# Reading a Binder Interface: Changes Tested Against a RelE/ParE-Family Toxin

The target is a type II toxin-antitoxin system toxin of the RelE/ParE family, from Flavobacteriales.

Target sequence: MDEVKIIWTNIAIAQRNKVFDYWNDRNKSTTYSKKINIAIYEKIDILKTNPLAGNCGDLKPFRILYLGNFSLVYRYSESVIYIIAFWDNRQNPSKLKKTLGL

Starting binder, the first parent: MSKLEELKEKVEKVIEEILKESKDEQVKMEAKNFKFQIKTENAKAKQLVLYLKGLIKVDKIFGGKNVKKYEKELEKLKEFAKEIEEEEAAKQ

Folding the sequences together gives this model.
């Protein structure tokens, strides 16, 4: 069975690393970072079977799936899910568009 | 063999070691994904190090037993990556 491939951009990995570092330090525990990463991969599992599940809006060609205080920004092409950003939704929304080059 | 290809092989070796030693499904899934990504992308030295750093951080979060060993290996590979990038810049 062919599976949908997942590619993380450098930006997305760095953003996730920063979120993990912040909460691990603040909480003196990895518990919340575990929950965050589990939720990320639950969303990725959804995308493997329904790659167009995320909202598009004015972020074309990118799509967004929400996971609590964070968003998983991605695009789908040729059986590949590109994880473009892992976004903290408490930041200014216009900054997300700037990060995406929109 | 180029230095970039040598770095790629060293990064892949650490990822494979993490994959074999981990009992955590999140760690294994992420390790498999980065193995695939490294093989299919023309990644630069900084990217290869970032992939490994991300995986080690996930391994730590999920209770990996050898994280300190992997962090030491990462630091060596970061230095090697820096040399590669300096040589690439000098060619410009």
């Amino acid at each position: 069975m062919d599976e949908v491939k997942i590619i993380w951009t450098n930006i997305a990995i760095a953003q996730r690393n920063k979120v993990f570092d912040y909460w691990n330090d603040r909480n003196k525990s990895t518990t919340y970072s575990k929950k965050i990463n589990i939720a990320i991969y639950e969303k990725i599992d959804i995308l493997k079977t329904n790659p167009l599940a995320g909202n598009c809006g004015d972020l074309k060609p990118f799509r967004i799936l929400y996971l609590g205080n964070f968003s998983l920004v991605y695009r789908y092409s040729e059986s590949v899910i590109y994880i473009i950003a892992f976004w903290d939704n408490r930041q200014n929304p216009s900054k997300l568009k700037k990060t995406l080059g929109l | 063999m180029s230095k970039l290809e040598e770095l790629k092989e060293k990064v892949e070796k650490v990822i494979e070691e993490i994959l074999k030693e981990s009992k955590d499904e999140q760690v294994k899934m992420e390790a498999k994904n980065f193995k695939f990504q490294i093989k299919t992308e023309n990644a630069k030295a900084k990217q290869l190090v970032l992939y490994l750093k991300g995986l080690i951080k996930v391994d730590k979060i999920f209770g990996g037993k050898n994280v300190k060993k992997y962090e030491k290996e990462l630091e060596k590979l970061k230095e090697f990556a820096k040399e590669i990038e300096e040589e690439e810049a000098a060619k410009q």

No binder described here was made or tested; structures and binding effects alike are computed predictions.

## F to P at position 36, K to R at position 53, V to I at position 58, F to R at position 62

Four changes enter the parent together: F to P at position 36 in helix 2, and K to R at position 53, V to I at position 58 and F to R at position 62 in helix 3. How does the design compare with its parent?

Result: It scores far below the parent, which stays in place. In the parent, binder F36 rests against the target's K5, and F62 covers K34, N37 and I38. K53 and V58 make only light contact. The model no longer places the changed binder dependably, so there are no new contacts to read. One inference is that R62 brings a positive charge close to the target's K34, but the four changes cannot be separated.

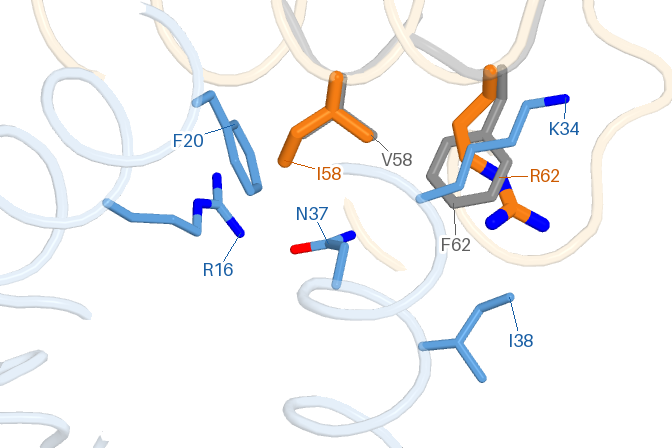
Close-up of F62R and V58I laid onto the earlier design's pose, with old side chains gray, new ones orange, and target residues R16, F20, K34, N37 and I38 blue. The close-ups each come from a single predicted structure, whose polar contacts are dashed; the text follows the consensus of the predictions, so the two can differ.

## K to S at position 57

Position 57 lies in helix 3 of the binder. What happens when its long, charged lysine becomes a short serine?

Result: The design is computed to be about equal to the parent, and the change is not kept. K57 lies along the target's N17 and forms a salt bridge with D21. S57 only grazes N17 and F20. Elsewhere, binder E30 gains a hydrogen bond to N37, and L50 now touches A14. These small gains may offset the lost charge pair, though that is an inference.

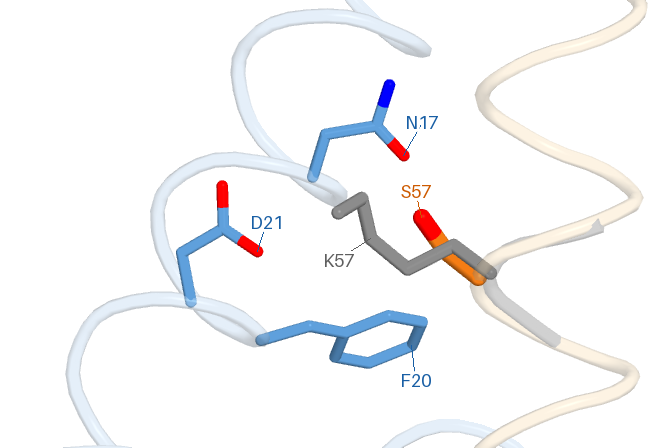
Close-up of K57S with target residues N17, F20 and D21.

## L to Y at position 50

Also in helix 3, L50 is swapped for tyrosine, which is larger and aromatic. Is the parent improved?

Result: Yes, this design is expected to be a stronger binder, and it becomes the new parent. L50 sits against the target's N10 and I13. Y50 keeps both contacts and adds A14, while the backbone of binder G54 gains a hydrogen bond to R16. A likely reason is that the bigger aromatic side chain covers more of the target's surface.

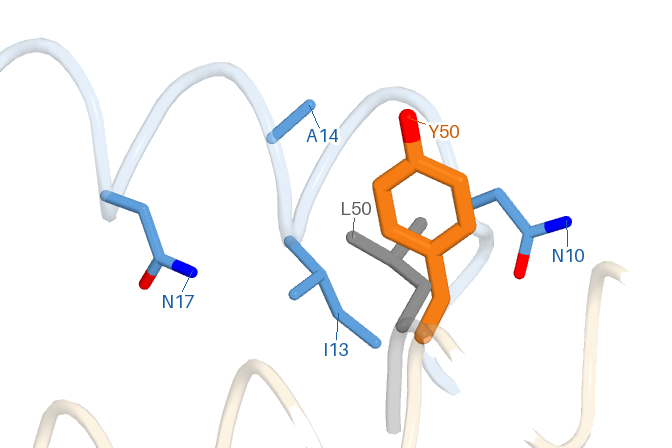
Close-up of L50Y with target residues N10, I13, A14 and N17.

## E to N at position 30

The parent now carries Y50. In helix 2, E30 becomes asparagine, which is still polar but has no charge. Is polarity enough here?

Result: The change is computed to be strongly unfavorable, and the parent stays. E30 forms a salt bridge with the target's R16 and a hydrogen bond to Y41. N30 still hydrogen-bonds to both residues, and binder N33 gains a hydrogen bond to Y41, but F62 loses its contact with I38. The inference is that neutral asparagine cannot replace the charge pairing with R16.

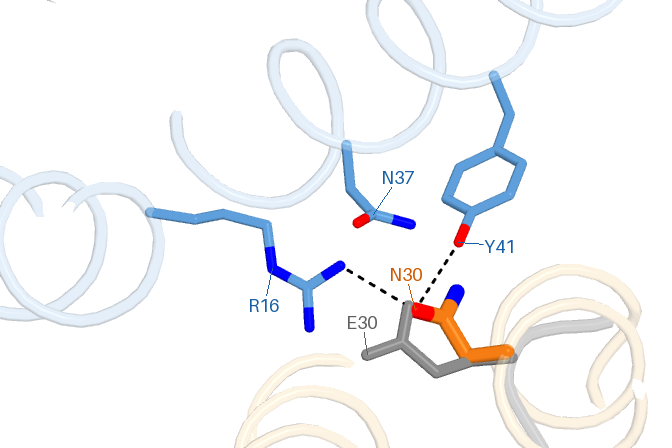
Close-up of E30N with target residues R16, N37 and Y41.

## E to F at position 41

Position 41 is in the loop between helices 2 and 3. What does a large aromatic side chain do in place of this glutamate?

Result: The design scores below its parent and is set aside. Both E41 and F41 lie against the target's I7, so the contacts do not explain the drop. Phenylalanine is bulkier and cannot carry glutamate's charge, and either difference might matter.

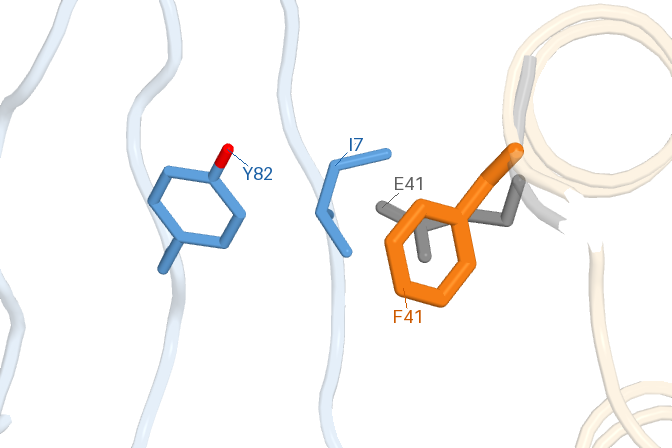
Close-up of E41F with target residues I7 and Y82.

## E to R at position 30

Here E30 in helix 2 becomes arginine, which reverses the charge. How does the target's surface receive it?

Result: This is expected to be a much weaker binder, and the parent is unchanged. E30 pairs with the target's positively charged R16 and hydrogen-bonds to Y41. With R30, the model gives no dependable placement of the binder, so new contacts cannot be described. Repulsion between two like charges, R30 and R16, is the natural inference.

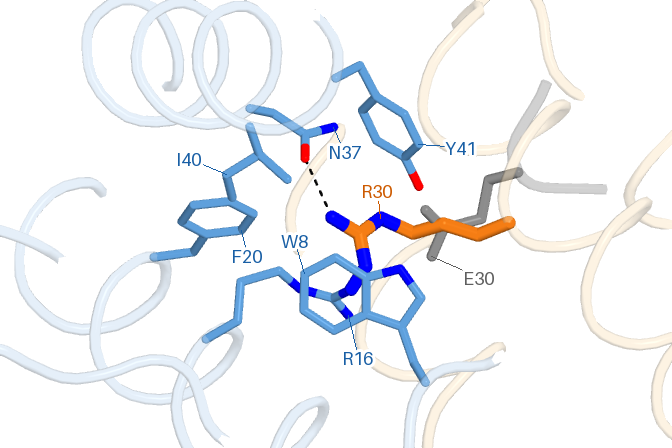
Close-up of E30R with target residues W8, R16, F20, N37, I40 and Y41.

## Q to A at position 37

Q37, in helix 2, is cut back to alanine, losing its polar group and most of its length. Does the parent suffer or benefit?

Result: The change is computed to be favorable, and A37 joins Y50 in the new parent. Q37 touches the target's I7 and hydrogen-bonds to the backbone of W8, whereas A37 only brushes I7. Binder Q47 picks up contact with T9 and a hydrogen bond to the backbone of N10, while I61 loses its contact with K34. The contacts do not fully account for the gain. One possibility is that a small nonpolar side chain simply suits the spot beside I7 better than a polar one.

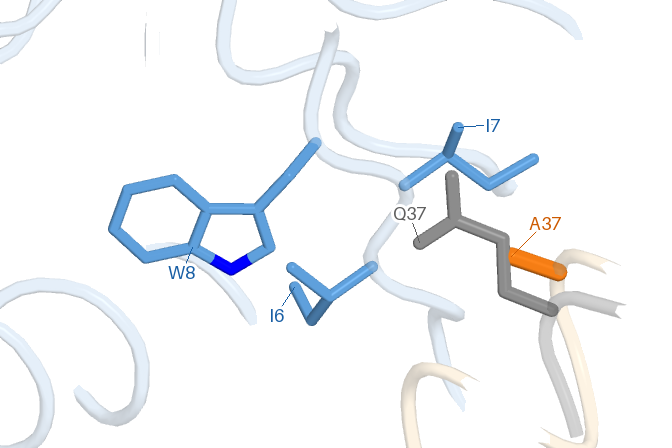
Close-up of Q37A with target residues I6, I7 and W8.

## M to I at position 29, F to Y at position 36, K to E at position 46, Y to L at position 50

Two changes fall in helix 2, M29 to isoleucine and F36 to tyrosine. Two fall in helix 3, K46 to glutamate and Y50 back to leucine. Where does the set land?

Result: It scores below the parent, which is retained. I29 gains firmer contact with the target's Y41, and Y36 adds I7 to the K5 contact made by F36. Against that, L50 gives up A14, E46 has no steady contact, and Q47 and G54 lose their recent gains at T9, N10 and R16. Losing the larger aromatic at position 50 is a plausible cause, but the set does not isolate it.

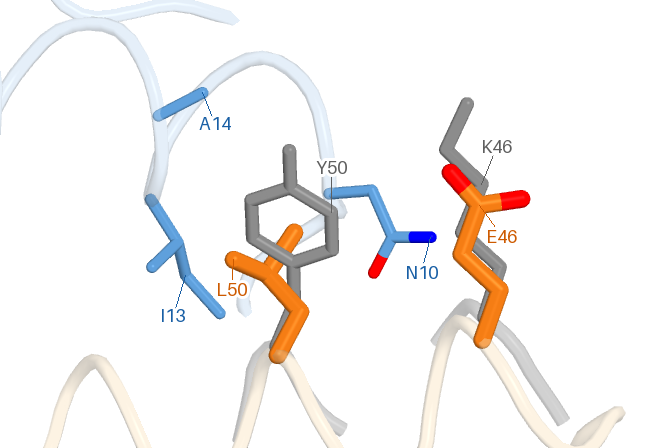
Close-up of Y50L and K46E with target residues N10, I13 and A14.

## M to R at position 29, N to V at position 33, F to Q at position 34, F to Y at position 36

All four changes lie in helix 2: M29 to arginine, N33 to valine, F34 to glutamine and F36 to tyrosine. What is their combined effect?

Result: Together they are expected to make a stronger binder, and all four are carried forward. R29 rests on the target's Y41 and forms a salt bridge with D45, although the like-charged K48 is close by. V33 sits against I6, and Y36 reaches I7 as well as K5. Q34, however, only grazes W8 and I13, which F34 covered. Two hydrogen bonds also disappear, from Q26 to the backbone of I38 and from G54's backbone to R16. The new charge pair with D45 may help, but no single change can claim the gain.

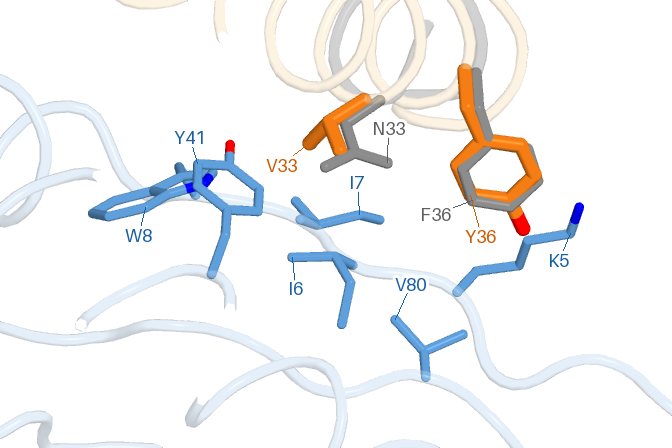
Close-up of F36Y and N33V with target residues K5, I6, I7, W8, Y41 and V80.

## Q to E at position 47

In helix 3, Q47 becomes glutamate, which is similar in size but negatively charged. Does the parent notice?

Result: The design is predicted to bind about as well as the parent, and Q47 is retained. Q47 hydrogen-bonds to the backbone of the target's W8 and N10 and lies against T9 and N10. E47 keeps only a light touch on N10. The lost contacts would suggest a penalty, so the contacts do not explain this result. It does suggest that those hydrogen bonds add little to the prediction.

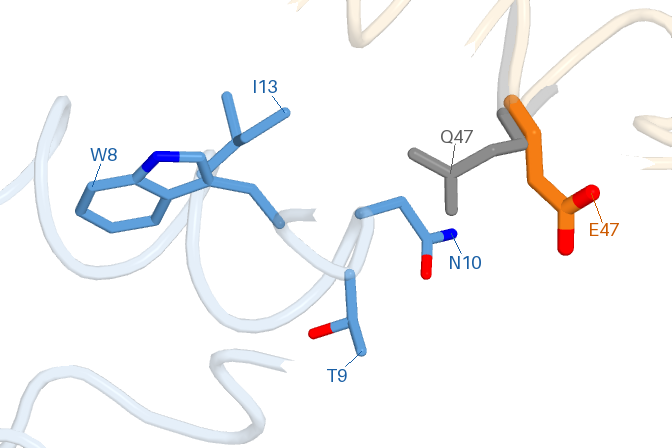
Close-up of Q47E with target residues W8, T9, N10 and I13.

## R to F at position 29, E to Q at position 30, Y to M at position 51, K to N at position 57

Two changes are in helix 2, R29 to phenylalanine and E30 to glutamine. Two are in helix 3, Y51 to methionine and K57 to asparagine. Can the parent absorb them all?

Result: It cannot, on the prediction: the design scores far below, and the parent stays. R29 pairs with the target's D45, E30 with R16, and K57 with D21, while Y51 makes only slight contact. The changed binder has no reliable modelled position. The set removes three charged side chains that form salt bridges, which is a reasonable suspect, though their separate effects are unknown.

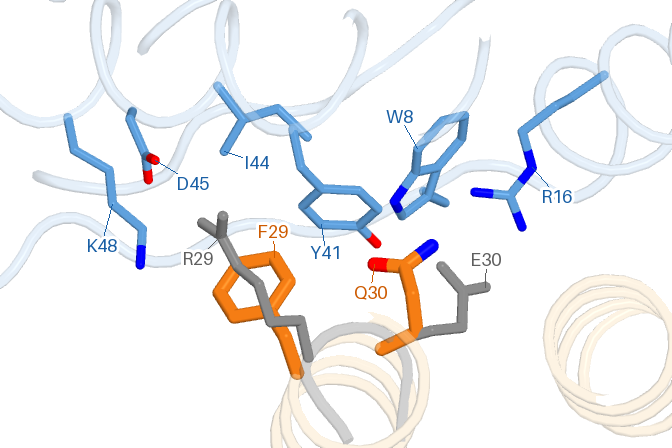
Close-up of R29F and E30Q laid onto the earlier design's pose, with target residues W8, R16, Y41, I44, D45 and K48.

## K to P at position 46

K46 sits near the start of helix 3 and is replaced by proline. Is the design altered for better or worse?

Result: Neither; it is computed to be level with the parent, and the change is not adopted. K46 only skims the target's N10, and P46 has no lasting contact. With so little interaction to lose, a flat result is unsurprising.

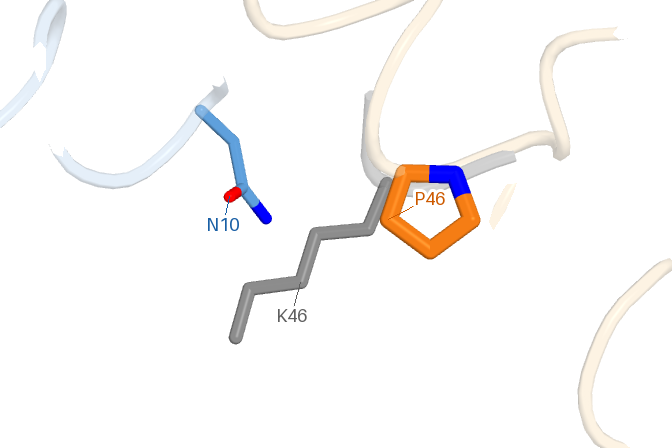
Close-up of K46P with target residue N10.

## Y to I at position 36

Y36 in helix 2 becomes isoleucine, which is nonpolar but not aromatic. Does this position need a ring?

Result: Apparently not, since the design scores about the same as the parent, which keeps Y36. Y36 lies against the target's K5 and I7. I36 retains K5 but loses I7, which binder T40 now touches instead. That replacement contact may help to balance the change.

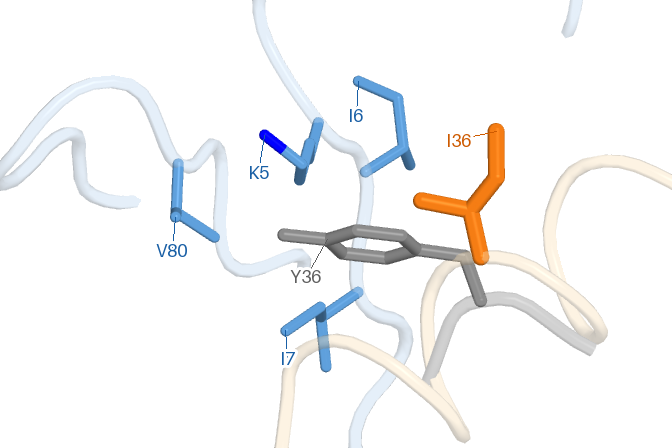
Close-up of Y36I with target residues K5, I6, I7 and V80.

## Y to F at position 50

This change in helix 3 removes only the hydroxyl group of Y50 and leaves the aromatic ring. Which part of the side chain matters?

Result: The design is expected to match the parent, and Y50 stays. Y50 and F50 both cover the target's N10, I13 and A14. The inference is that the ring does most of the work and the hydroxyl adds little.

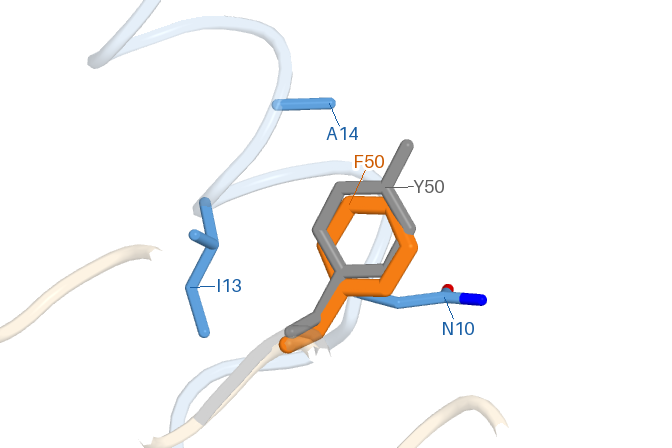
Close-up of Y50F with target residues N10, I13 and A14.

## E to A at position 41

The loop residue E41 is now trimmed to alanine. Is its charge needed?

Result: There is no clear difference from the parent on the prediction, so E41 remains. Both side chains touch the target's I7, and G54's backbone regains a hydrogen bond to R16. Because alanine also lacks the charge, the earlier penalty for F41 seems more likely to come from its bulk.

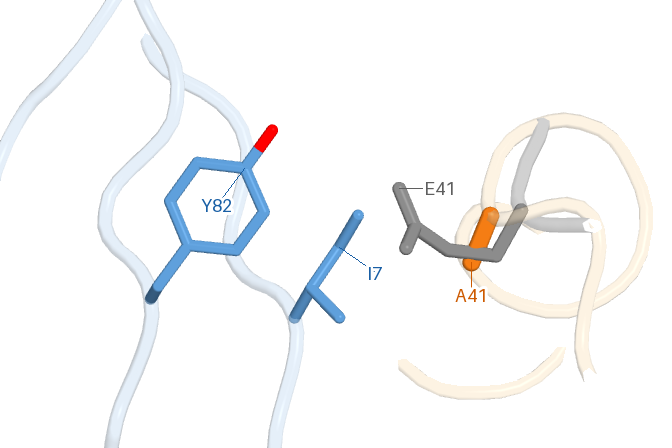
Close-up of E41A with target residues I7 and Y82.

## E to Y at position 30

Tyrosine now replaces E30 in helix 2, bringing a ring and a hydroxyl but no negative charge. Can aromatic surface make up for it?

Result: This design is computed to be far less favorable than the parent, which remains. The salt bridge from E30 to the target's R16 and the hydrogen bond to Y41 are the contacts at stake. Y30 leaves the binder without a trustworthy placement, so its own contacts are unknown. As with N30 and R30, the missing negative charge opposite R16 is the simplest inference.

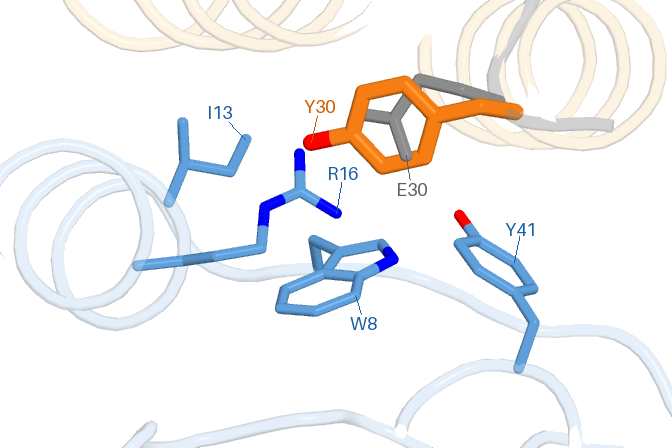
Close-up of E30Y laid onto the earlier design's pose, with target residues W8, I13, R16 and Y41.

## Y to P at position 51

Y51, in helix 3, becomes proline, a residue that often disturbs helices. What does the prediction say?

Result: The design comes out even with its parent, and Y51 is kept. Y51 lightly touches the target's I7, W8 and I13, while P51 lightly touches I13 alone. Contacts from A37 and E41 to I7 are lost, as is a hydrogen bond from Q47 to the backbone of W8. The contacts give no clear reason why the prediction holds steady.

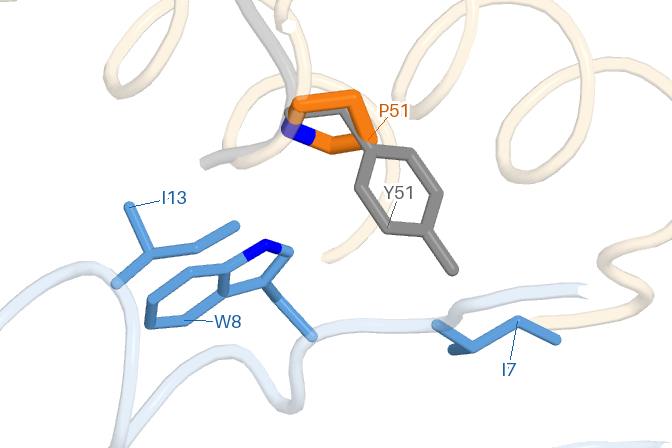
Close-up of Y51P with target residues I7, W8 and I13.

## R to N at position 29, Q to E at position 47, V to I at position 58, I to K at position 61

R29 in helix 2 becomes asparagine. In helix 3, Q47 becomes glutamate, V58 isoleucine and I61 lysine. How does this set fare?

Result: It is expected to be a far weaker binder, and the parent is untouched. R29 holds a salt bridge to the target's D45, Q47 bonds to the backbone of W8 and N10, and I61 rests against F20, S33 and K34. V58 has only light contact. The model finds no dependable position for the changed binder. K61 would put a positive charge where I61 meets K34, a possible cause. Q47E alone made little difference, but the other three changes remain untangled.

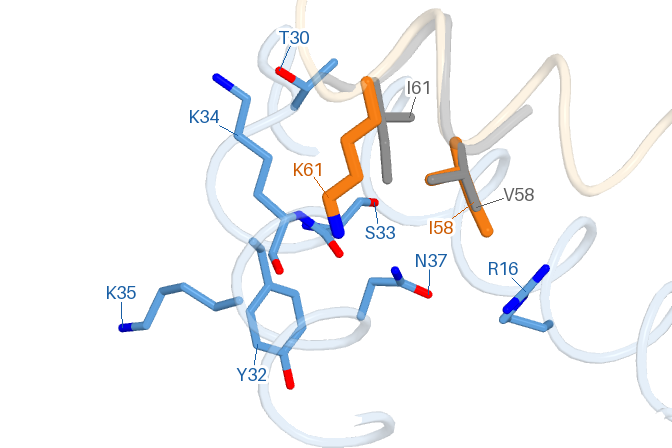
Close-up of I61K and V58I laid onto the earlier design's pose, with target residues R16, T30, Y32, S33, K34, K35 and N37.

## The best design

The best design overall is the last parent, which combines L50Y, Q37A, M29R, N33V, F34Q and F36Y. It is predicted to be a far stronger binder than the start.

Final binder sequence: MSKLEELKEKVEKVIEEILKESKDEQVKREAKVQKYAIKTENAKAKQLVYYLKGLIKVDKIFGGKNVKKYEKELEKLKEFAKEIEEEEAAKQ

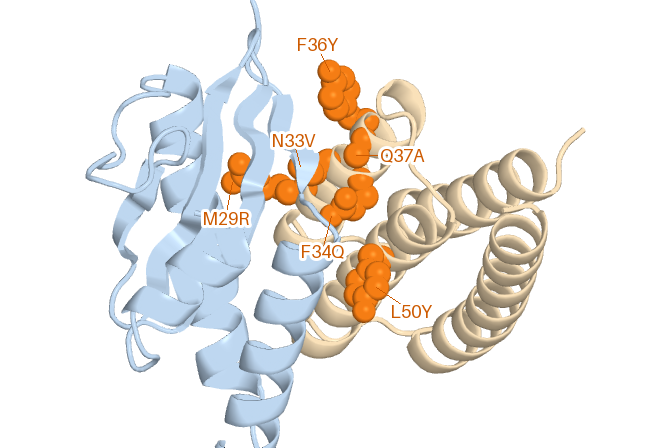
The whole final complex, with the target pale blue, the binder pale orange, and the side chains that differ from the start shown as orange spheres.

## What this target wants from a binder

The clearest lesson is at position 30. The predictions favor a negatively charged glutamate facing the target's R16 and Y41. Asparagine, arginine and tyrosine each fall far behind when tried alone, so avoid neutral or positive side chains there.

Position 50 favors a large aromatic against N10, I13 and A14. Tyrosine beats leucine, and phenylalanine matches tyrosine. Position 37, near I7, favors small alanine over glutamine. At position 41, glutamate and alanine serve equally well, but phenylalanine is best avoided.

In helix 2, R29 opposite D45, V33 against I6, and Y36 along K5 and I7 belong to a favorable set that also includes Q34. Their separate shares are unknown, although isoleucine can stand in for Y36. In helix 3, I61 and F62 offer nonpolar surface around F20, K34, N37 and I38. Designs that place a positive charge at either position do far worse, but always alongside other changes, so caution there is sensible rather than proven.

Some positions are forgiving. Changing K46 or Y51 to proline, or Q47 to glutamate, leaves the prediction about level. So does K57 to serine, though that was tried only in the starting design. A visible contact, then, is not always one the prediction depends on.